# A nanobody against a Reinekea guanylate cyclase-related protein

## The starting design

The starting design is a nanobody (VHH) set against a mostly helical face of a guanylate cyclase-related protein from Reinekea. The target sequence may cover just one domain. All structures and binding effects described here are computed predictions, not measurements.

Target: MLGIIFTELAEYSIDKVGLEQWNRALAELQLSSHGAYTTGQRYNDDEAMRVFGWLHATTGQTVRGLLNEFGCRLFDTLRQRTLNNYMVDTDFANFLKHIDKTTHDKVRSYFPGSSPPNFQVLDTEGGLVMHYQSDRRLCFLAEGLIEASAEFYKKNITLNHTICMHEGADHCEIIVLIDD

Starting nanobody: QVQLVESGGGLVQAGDSLRLSCAASGRTDSIKASAWFRQAPGKEREFVAAISWRFGFTYYADSVRGRFTISKDNAKNTVNLRMNSLKSEDTAIYYCAAGVGRFSYRRNRAENYDYWGQGTQVTVSS

Predicted starting complex, target first:
Amino acid sequence: MLGIIFTELAEYSIDKVGLEQWNRALAELQLSSHGAYTTGQRYNDDEAMRVFGWLHATTGQTVRGLLNEFGCRLFDTLRQRTLNNYMVDTDFANFLKHIDKTTHDKVRSYFPGSSPPNFQVLDTEGGLVMHYQSDRRLCFLAEGLIEASAEFYKKNITLNHTICMHEGADHCEIIVLIDD
Amino acid sequence: QVQLVESGGGLVQAGDSLRLSCAASGRTDSIKASAWFRQAPGKEREFVAAISWRFGFTYYADSVRGRFTISKDNAKNTVNLRMNSLKSEDTAIYYCAAGVGRFSYRRNRAENYDYWGQGTQVTVSS
Repeated sequence: MLGIIFTELAEYSIDKVGLEQWNRALAELQLSSHGAYTTGQRYNDDEAMRVFGWLHATTGQTVRGLLNEFGCRLFDTLRQRTLNNYMVDTDFANFLKHIDKTTHDKVRSYFPGSSPPNFQVLDTEGGLVMHYQSDRRLCFLAEGLIEASAEFYKKNITLNHTICMHEGADHCEIIVLIDD
Repeated sequence: QVQLVESGGGLVQAGDSLRLSCAASGRTDSIKASAWFRQAPGKEREFVAAISWRFGFTYYADSVRGRFTISKDNAKNTVNLRMNSLKSEDTAIYYCAAGVGRFSYRRNRAENYDYWGQGTQVTVSS
């Protein structure tokens, strides 16, 4: 796990459960919290999902909500560090249509050895439709990133998650209605 | 465009319970999160609790975790703070806050809230 992603996830978790419970989680989940990663080392890409599973079990809060909130939080961090220049040079719709390439580059940067999600973004009446498929079921994190992106570009949107892998489908369909 | 009105403050004894309410009016459909902050005499304003409006997720300062409960009543557009096992150090003015259209999801920071109530006094005597 990259230091920045781990830092954001740790802070999010502390905000949820407090420092005492988070320290217990570090022991239970055997997280790489001491910066043991070196150049070329493998990063365990399922650590984040173990944390979300633990948060769900500890708080009763839904995985959808946890992933969505973290996606919104992570957008703010990514915007400040790397994406800001790119986002200034494009608009909301074009940013989403290029999210597949952007996601692949950032996922490999933050989660070495992981498989990037399969995204397709197409025009539809009143907005966009996103098709999402991944073994990790990160569609709810994508919801949070989309919502945060819309606010950055000052767009009023409605998200309809019409087909969902968490409900047994083989992909997700997220309709993004733009109300401007 | 959002107005917040707190109620339910007062004088109580240590160990007692108290319930604060925050009624929201105006553009309440724009609210993303609500929070309670407090300020004791001579101290900085500090975070108490927050709730997200979409998922109902709650956040607590460590000093109140397990004693205080934040909840939201969607039908009444109110946010409540149930305070159990009150201590003298809980004596403060309690402020309701609401955040709209903000992307900062660090719910424990006052700068992430756009609208504030006038405050309600809670005094806990021994």

Numbering runs sequentially along each chain and follows no antibody scheme. Replacements are always in the nanobody.

In CDR2, Arg54 forms a salt bridge with target Glu147, Phe55 and Phe57 lie against the helix carrying target Gly65, and Tyr59 reaches target Asp15, Lys16 and Glu69. Framework Arg65 meets target Lys16 and Val17. In CDR3, Arg102 and Phe103 sit by target Glu151, Tyr105 rests on target Cys72 and Arg73, and Arg106 pairs with target Glu8 and Asp76.

Each mutant is built on and compared with the template, meaning the best design so far.

## Along CDR3

The first mutant changes Phe103 to Ser, removing a ring that rests on target Glu151 and Phe152. Predicted binding holds steady, and the template stays. Serine only grazes target Asp76 and Glu151, which suggests that the ring contributes little at this stage.

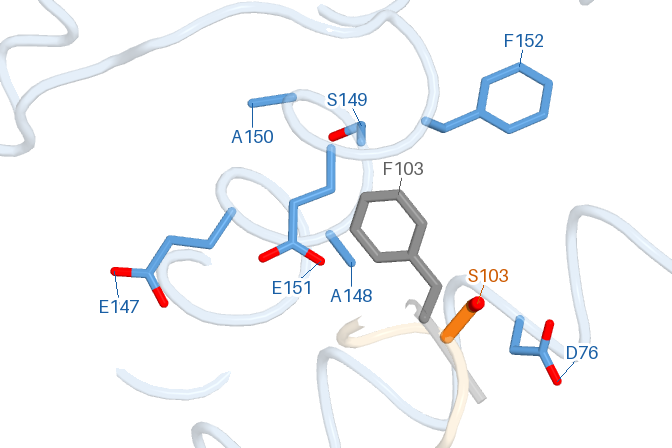
Phe103 to Ser near target Asp76, Glu151 and Phe152, with the old side chain gray, the new one orange and target residues blue. Here and below, any dashes link polar atoms that lie close in one sampled model; the discussion ignores those that don't recur across predictions.

The next combines Gly101 to Arg with Ala110 to Pro. The glycine brushes target Glu151, and the alanine has no lasting contact. Modelled binding is improved, and both replacements enter the template. Arg101 still only brushes that glutamate and Pro110 makes no stable contact, so contacts do not explain the gain. Added positive charge or a stiffer loop might, but neither replacement is tested alone.

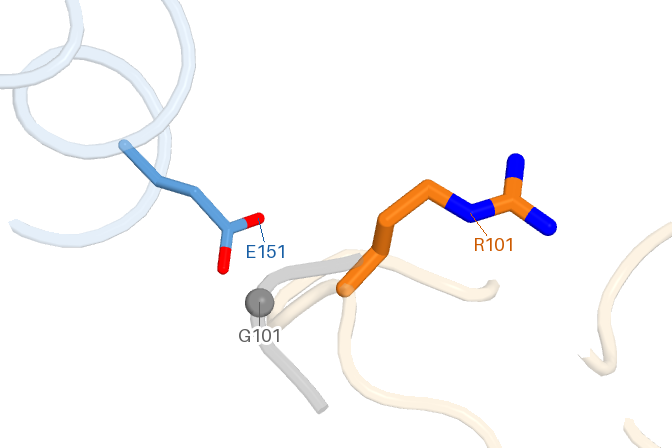
Gly101 to Arg beside target Glu151.

Arg107 to Pro replaces a residue in slight contact with target Glu69. According to the structural model, this increases binding, and the mutant becomes the template. Proline lightly touches target Asp15. Arg106 gains packing on target Arg73, while Tyr105 loses its own and Phe103 leaves target Phe75. Since proline restricts the backbone, it may favor a useful loop shape.

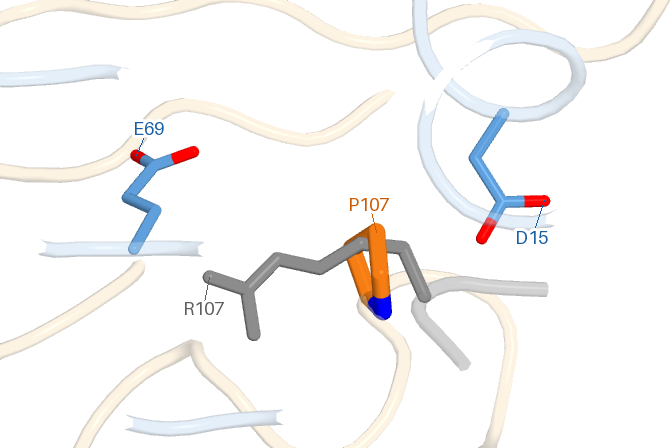
Arg107 to Pro near target Asp15 and Glu69.

## CDR2 and the helix at target Gly65

Arg54 to Asn comes with Phe57 to Arg. The old arginine pairs with target Glu147, and the ring covers target Gln61, Gly65, Leu66 and Glu69. Due to these replacements, the predicted interaction is severely undermined. The model cannot place the nanobody reliably, and the loss could come from either position.

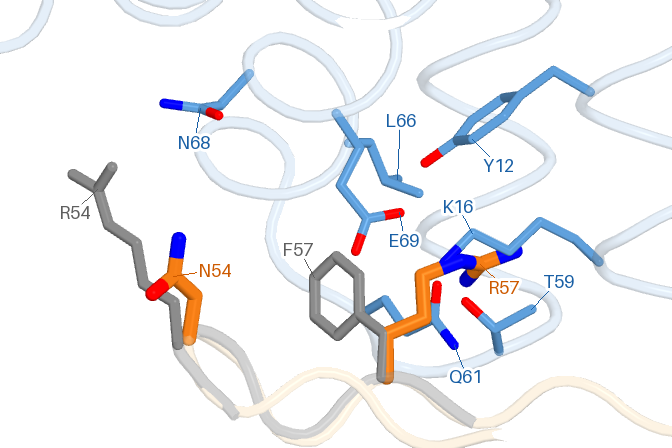
Phe57 to Arg and Arg54 to Asn, laid onto the template's pose, near target Gln61, Leu66, Asn68 and Glu69.

Phe55 to Arg swaps out a ring lying on target Gly65, Asn68 and Glu69. The computed verdict on binding is much worse. Arginine retains the glycine and asparagine contacts but loses the glutamate, despite its opposite charge. Glycine leaves a helix surface exposed, and a flat ring probably covers it better than a flexible, charged chain.

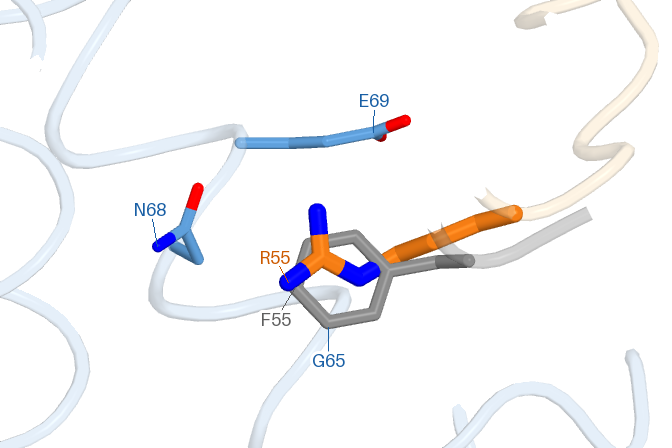
Phe55 to Arg against target Gly65, Asn68 and Glu69.

Phe57 to Val puts a small, branched side chain where the ring spans target Gln61, Gly65, Leu66 and Glu69. Predicted binding is greatly impaired. Valine reaches only the glycine and glutamate, and Tyr59 loses its hydrogen bond to target Lys16. Thr58 gains hydrogen bonds to target Lys16 and Gln61, and Phe55 meets target Arg64, without making up the loss. Hydrophobicity alone seems insufficient here.

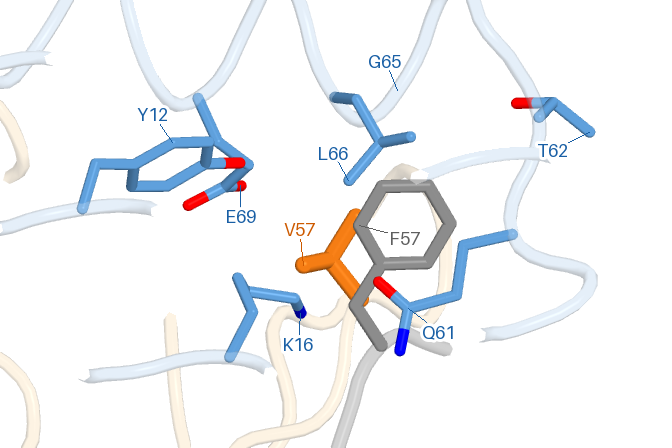
Phe57 to Val among target Gln61, Gly65, Leu66 and Glu69.

## Charged and aromatic contacts of both loops

Arg102 to Glu reverses the charge of a residue that forms a salt bridge with target Glu147, hydrogen bonds to target Asn68 and lies on target Cys72 and Glu151. In the model, binding decreases. The backbone hydrogen bond to target Glu151 survives, but the salt bridge goes and the new carboxylate sits near that same glutamate. Repulsion in this acidic patch is a likely cause.

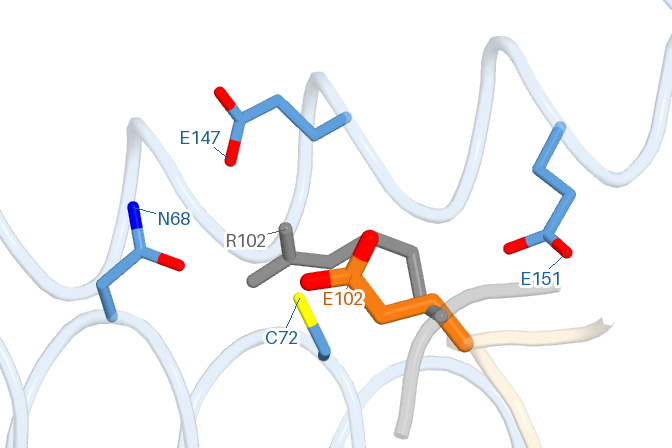
Arg102 to Glu near target Asn68, Cys72, Glu147 and Glu151.

Phe57 to Ala trims the ring over target Gln61, Gly65, Leu66 and Glu69 to a methyl group. The modelled interaction is badly weakened. Alanine merely skims target Lys16, Gln61 and Glu69, although Tyr105 gains a backbone hydrogen bond to target Arg73. As with valine, the side chain appears too small to cover the patch.

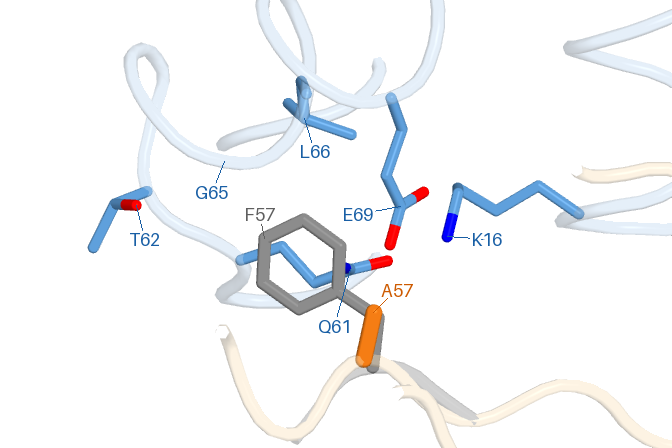
Phe57 to Ala near target Lys16, Gln61, Leu66 and Glu69.

Tyr59 to Arg is paired with Ser104 to Trp. The tyrosine lies on target Asp15 and Lys16 and hydrogen bonds to target Lys16 and Glu69, while the serine grazes target Glu69, Cys72 and Arg73. The predicted verdict is far worse binding. No dependable pose emerges. Lost tyrosine contacts or crowding by tryptophan could each be responsible.

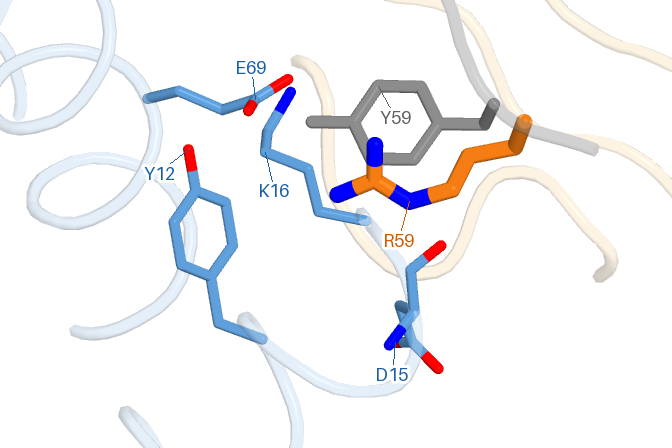
Tyr59 to Arg near target Tyr12, Asp15, Lys16 and Glu69.

Another mutant joins Arg54 to Phe with Tyr59 to Arg, altering the partner of target Glu147 and the ring by target Asp15, Lys16 and Glu69. Binding is predicted to be heavily impaired, again without a trustworthy pose. Phenylalanine cannot form a salt bridge, but its effect cannot be separated from that of Arg59.

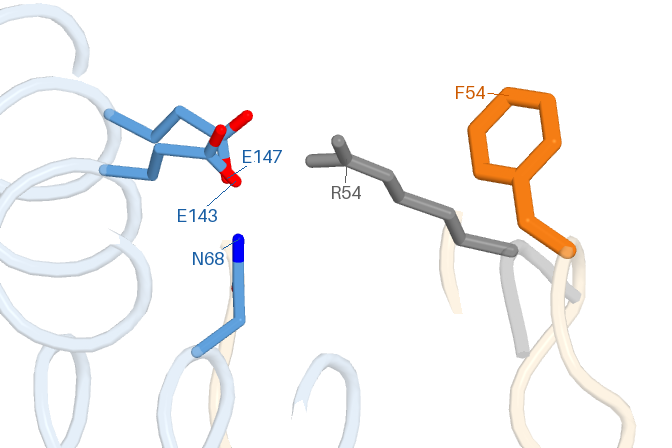
Arg54 to Phe, laid onto the template's pose, near target Asn68, Glu143 and Glu147.

Arg106 to Tyr replaces a residue that pairs with target Glu8 and packs against the like-charged target Arg73. According to the model, binding falls sharply. Tyrosine keeps the packing but loses the salt bridge, suggesting that the attraction to the glutamate outweighs any repulsion between the arginines.

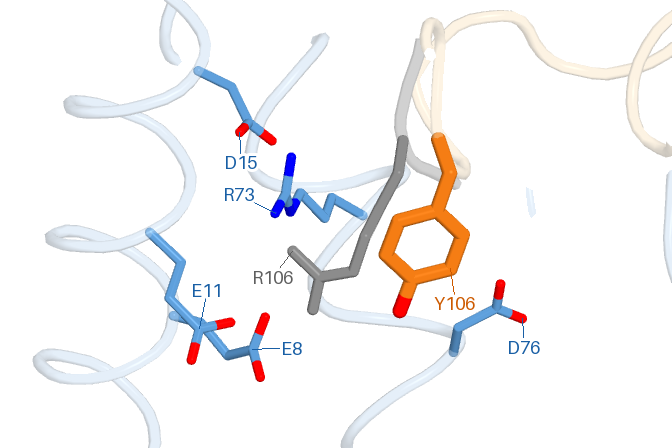
Arg106 to Tyr near target Glu8, Arg73 and Asp76.

Tyr59 to Gly and Pro107 to Tyr remove the ring by target Asp15, Lys16 and Glu69, along with a proline that brushes the same aspartate. With both, the computed interaction is strongly undermined. Glycine has only a faint contact with target Asp15. Tyr107 hydrogen bonds to target Glu69 and Tyr105 gains packing on target Cys72, but these apparently cannot offset losing the original ring, the proline or both.

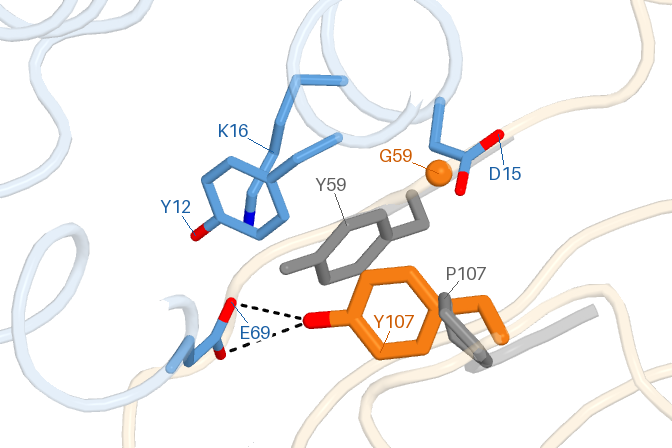
Tyr59 to Gly and Pro107 to Tyr near target Asp15, Lys16 and Glu69.

## Around target Glu69

Ser52 to Leu enlarges a residue that just reaches target Glu69. Predicted binding is improved, and this mutant becomes the template. Leucine's contact is equally slight, while Tyr105 gains packing on target Cys72 and Arg102 loses it. The contacts offer no clear explanation, though leucine may support the neighboring loops.

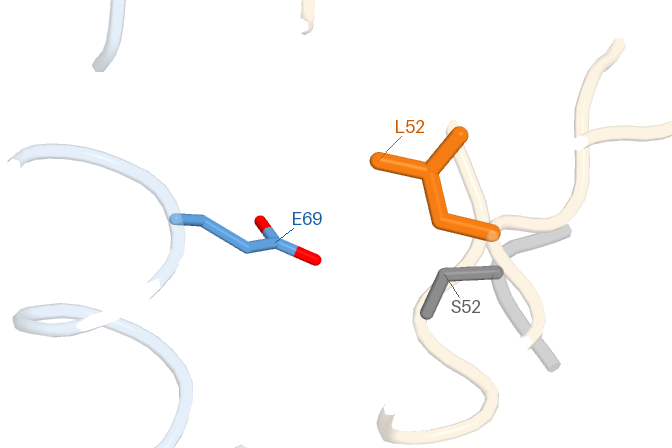
Ser52 to Leu beside target Glu69.

Tyr59 to His accompanies Ser104 to Asp. The tyrosine still hydrogen bonds to target Lys16 and Glu69, and the serine now brushes target Asp76. Modelled binding is severely impaired, and the pose is uncertain. Histidine may be too short for those bonds, or aspartate may be repelled by the acidic surroundings.

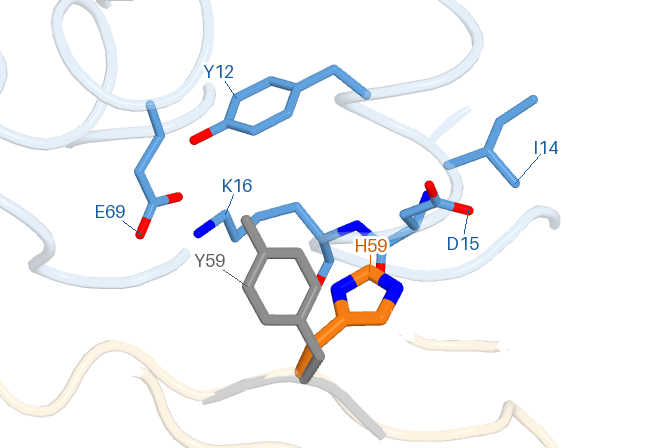
Tyr59 to His, laid onto the template's pose, near target Asp15, Lys16 and Glu69.

Thr58 to Leu is combined with Tyr105 to Lys. The threonine skims target Lys16 and Gln61, while the tyrosine rests on target Glu69 and Cys72 and makes a backbone hydrogen bond to target Arg73. The model shows a large decrease in binding. Leu58 keeps the same light contacts, Lys105 only grazes target Arg73, and Arg106 switches its salt bridge from target Glu8 to Asp15. A positive charge beside the target arginine may disturb the loop, though Leu58 could also contribute.

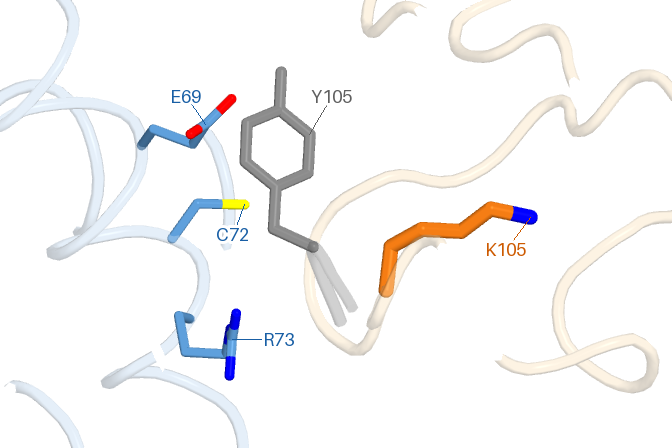
Tyr105 to Lys near target Glu69, Cys72 and Arg73.

Tyr105 to Phe removes just the hydroxyl from the residue contacting target Glu69, Cys72 and Arg73. The predicted interaction is essentially undisturbed, and the template stays. Phenylalanine also only grazes target Arg73, and Arg102 loses packing on target Glu151. The hydroxyl seems dispensable, and lost tyrosine contacts alone are unlikely to explain the lysine mutant.

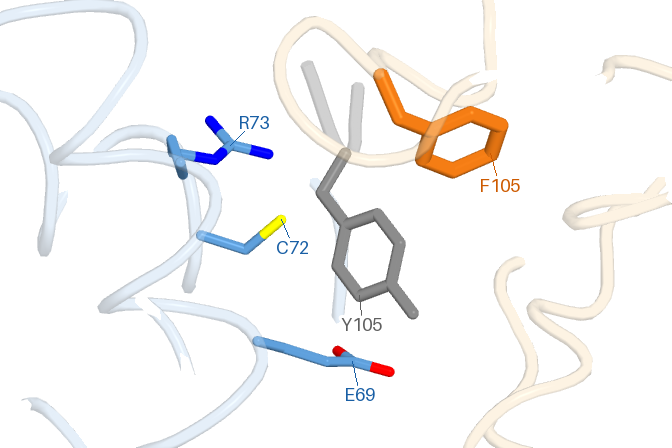
Tyr105 to Phe near target Glu69, Cys72 and Arg73.

## The complete interface

The best design carries Ser52 to Leu, Gly101 to Arg, Arg107 to Pro and Ala110 to Pro. It is predicted to bind far better than the start, with a confidently modelled interface.

Final nanobody: QVQLVESGGGLVQAGDSLRLSCAASGRTDSIKASAWFRQAPGKEREFVAAILWRFGFTYYADSVRGRFTISKDNAKNTVNLRMNSLKSEDTAIYYCAAGVRRFSYRPNRPENYDYWGQGTQVTVSS

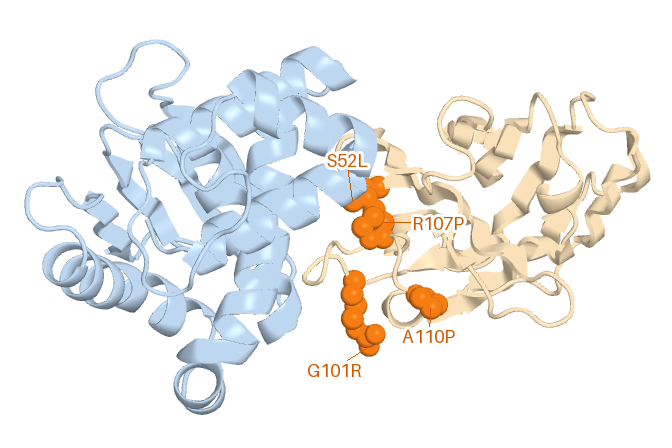
The final complex, with the target pale blue, the nanobody pale orange and side chains that differ from the start as orange spheres.

The predictions favor large, flat rings at nanobody positions 55 and 57, over the helix around target Gly65, and arginines at 102 and 106, facing target Glu147 and Glu8. They also support keeping Arg54 by target Glu147 and Tyr59 between target Lys16 and Glu69, although these are only ever replaced alongside another residue. Position 105 accepts either tyrosine or phenylalanine, and position 103 tolerates serine in the starting design.

The predicted gains come from positions that hardly touch the target: Leu52, Pro107, and Arg101 with Pro110, perhaps through loop shape and support. The changes to avoid are shrinking Phe57, putting arginine at 55, placing an acid at 102 and trading the charge of Arg106 for a ring.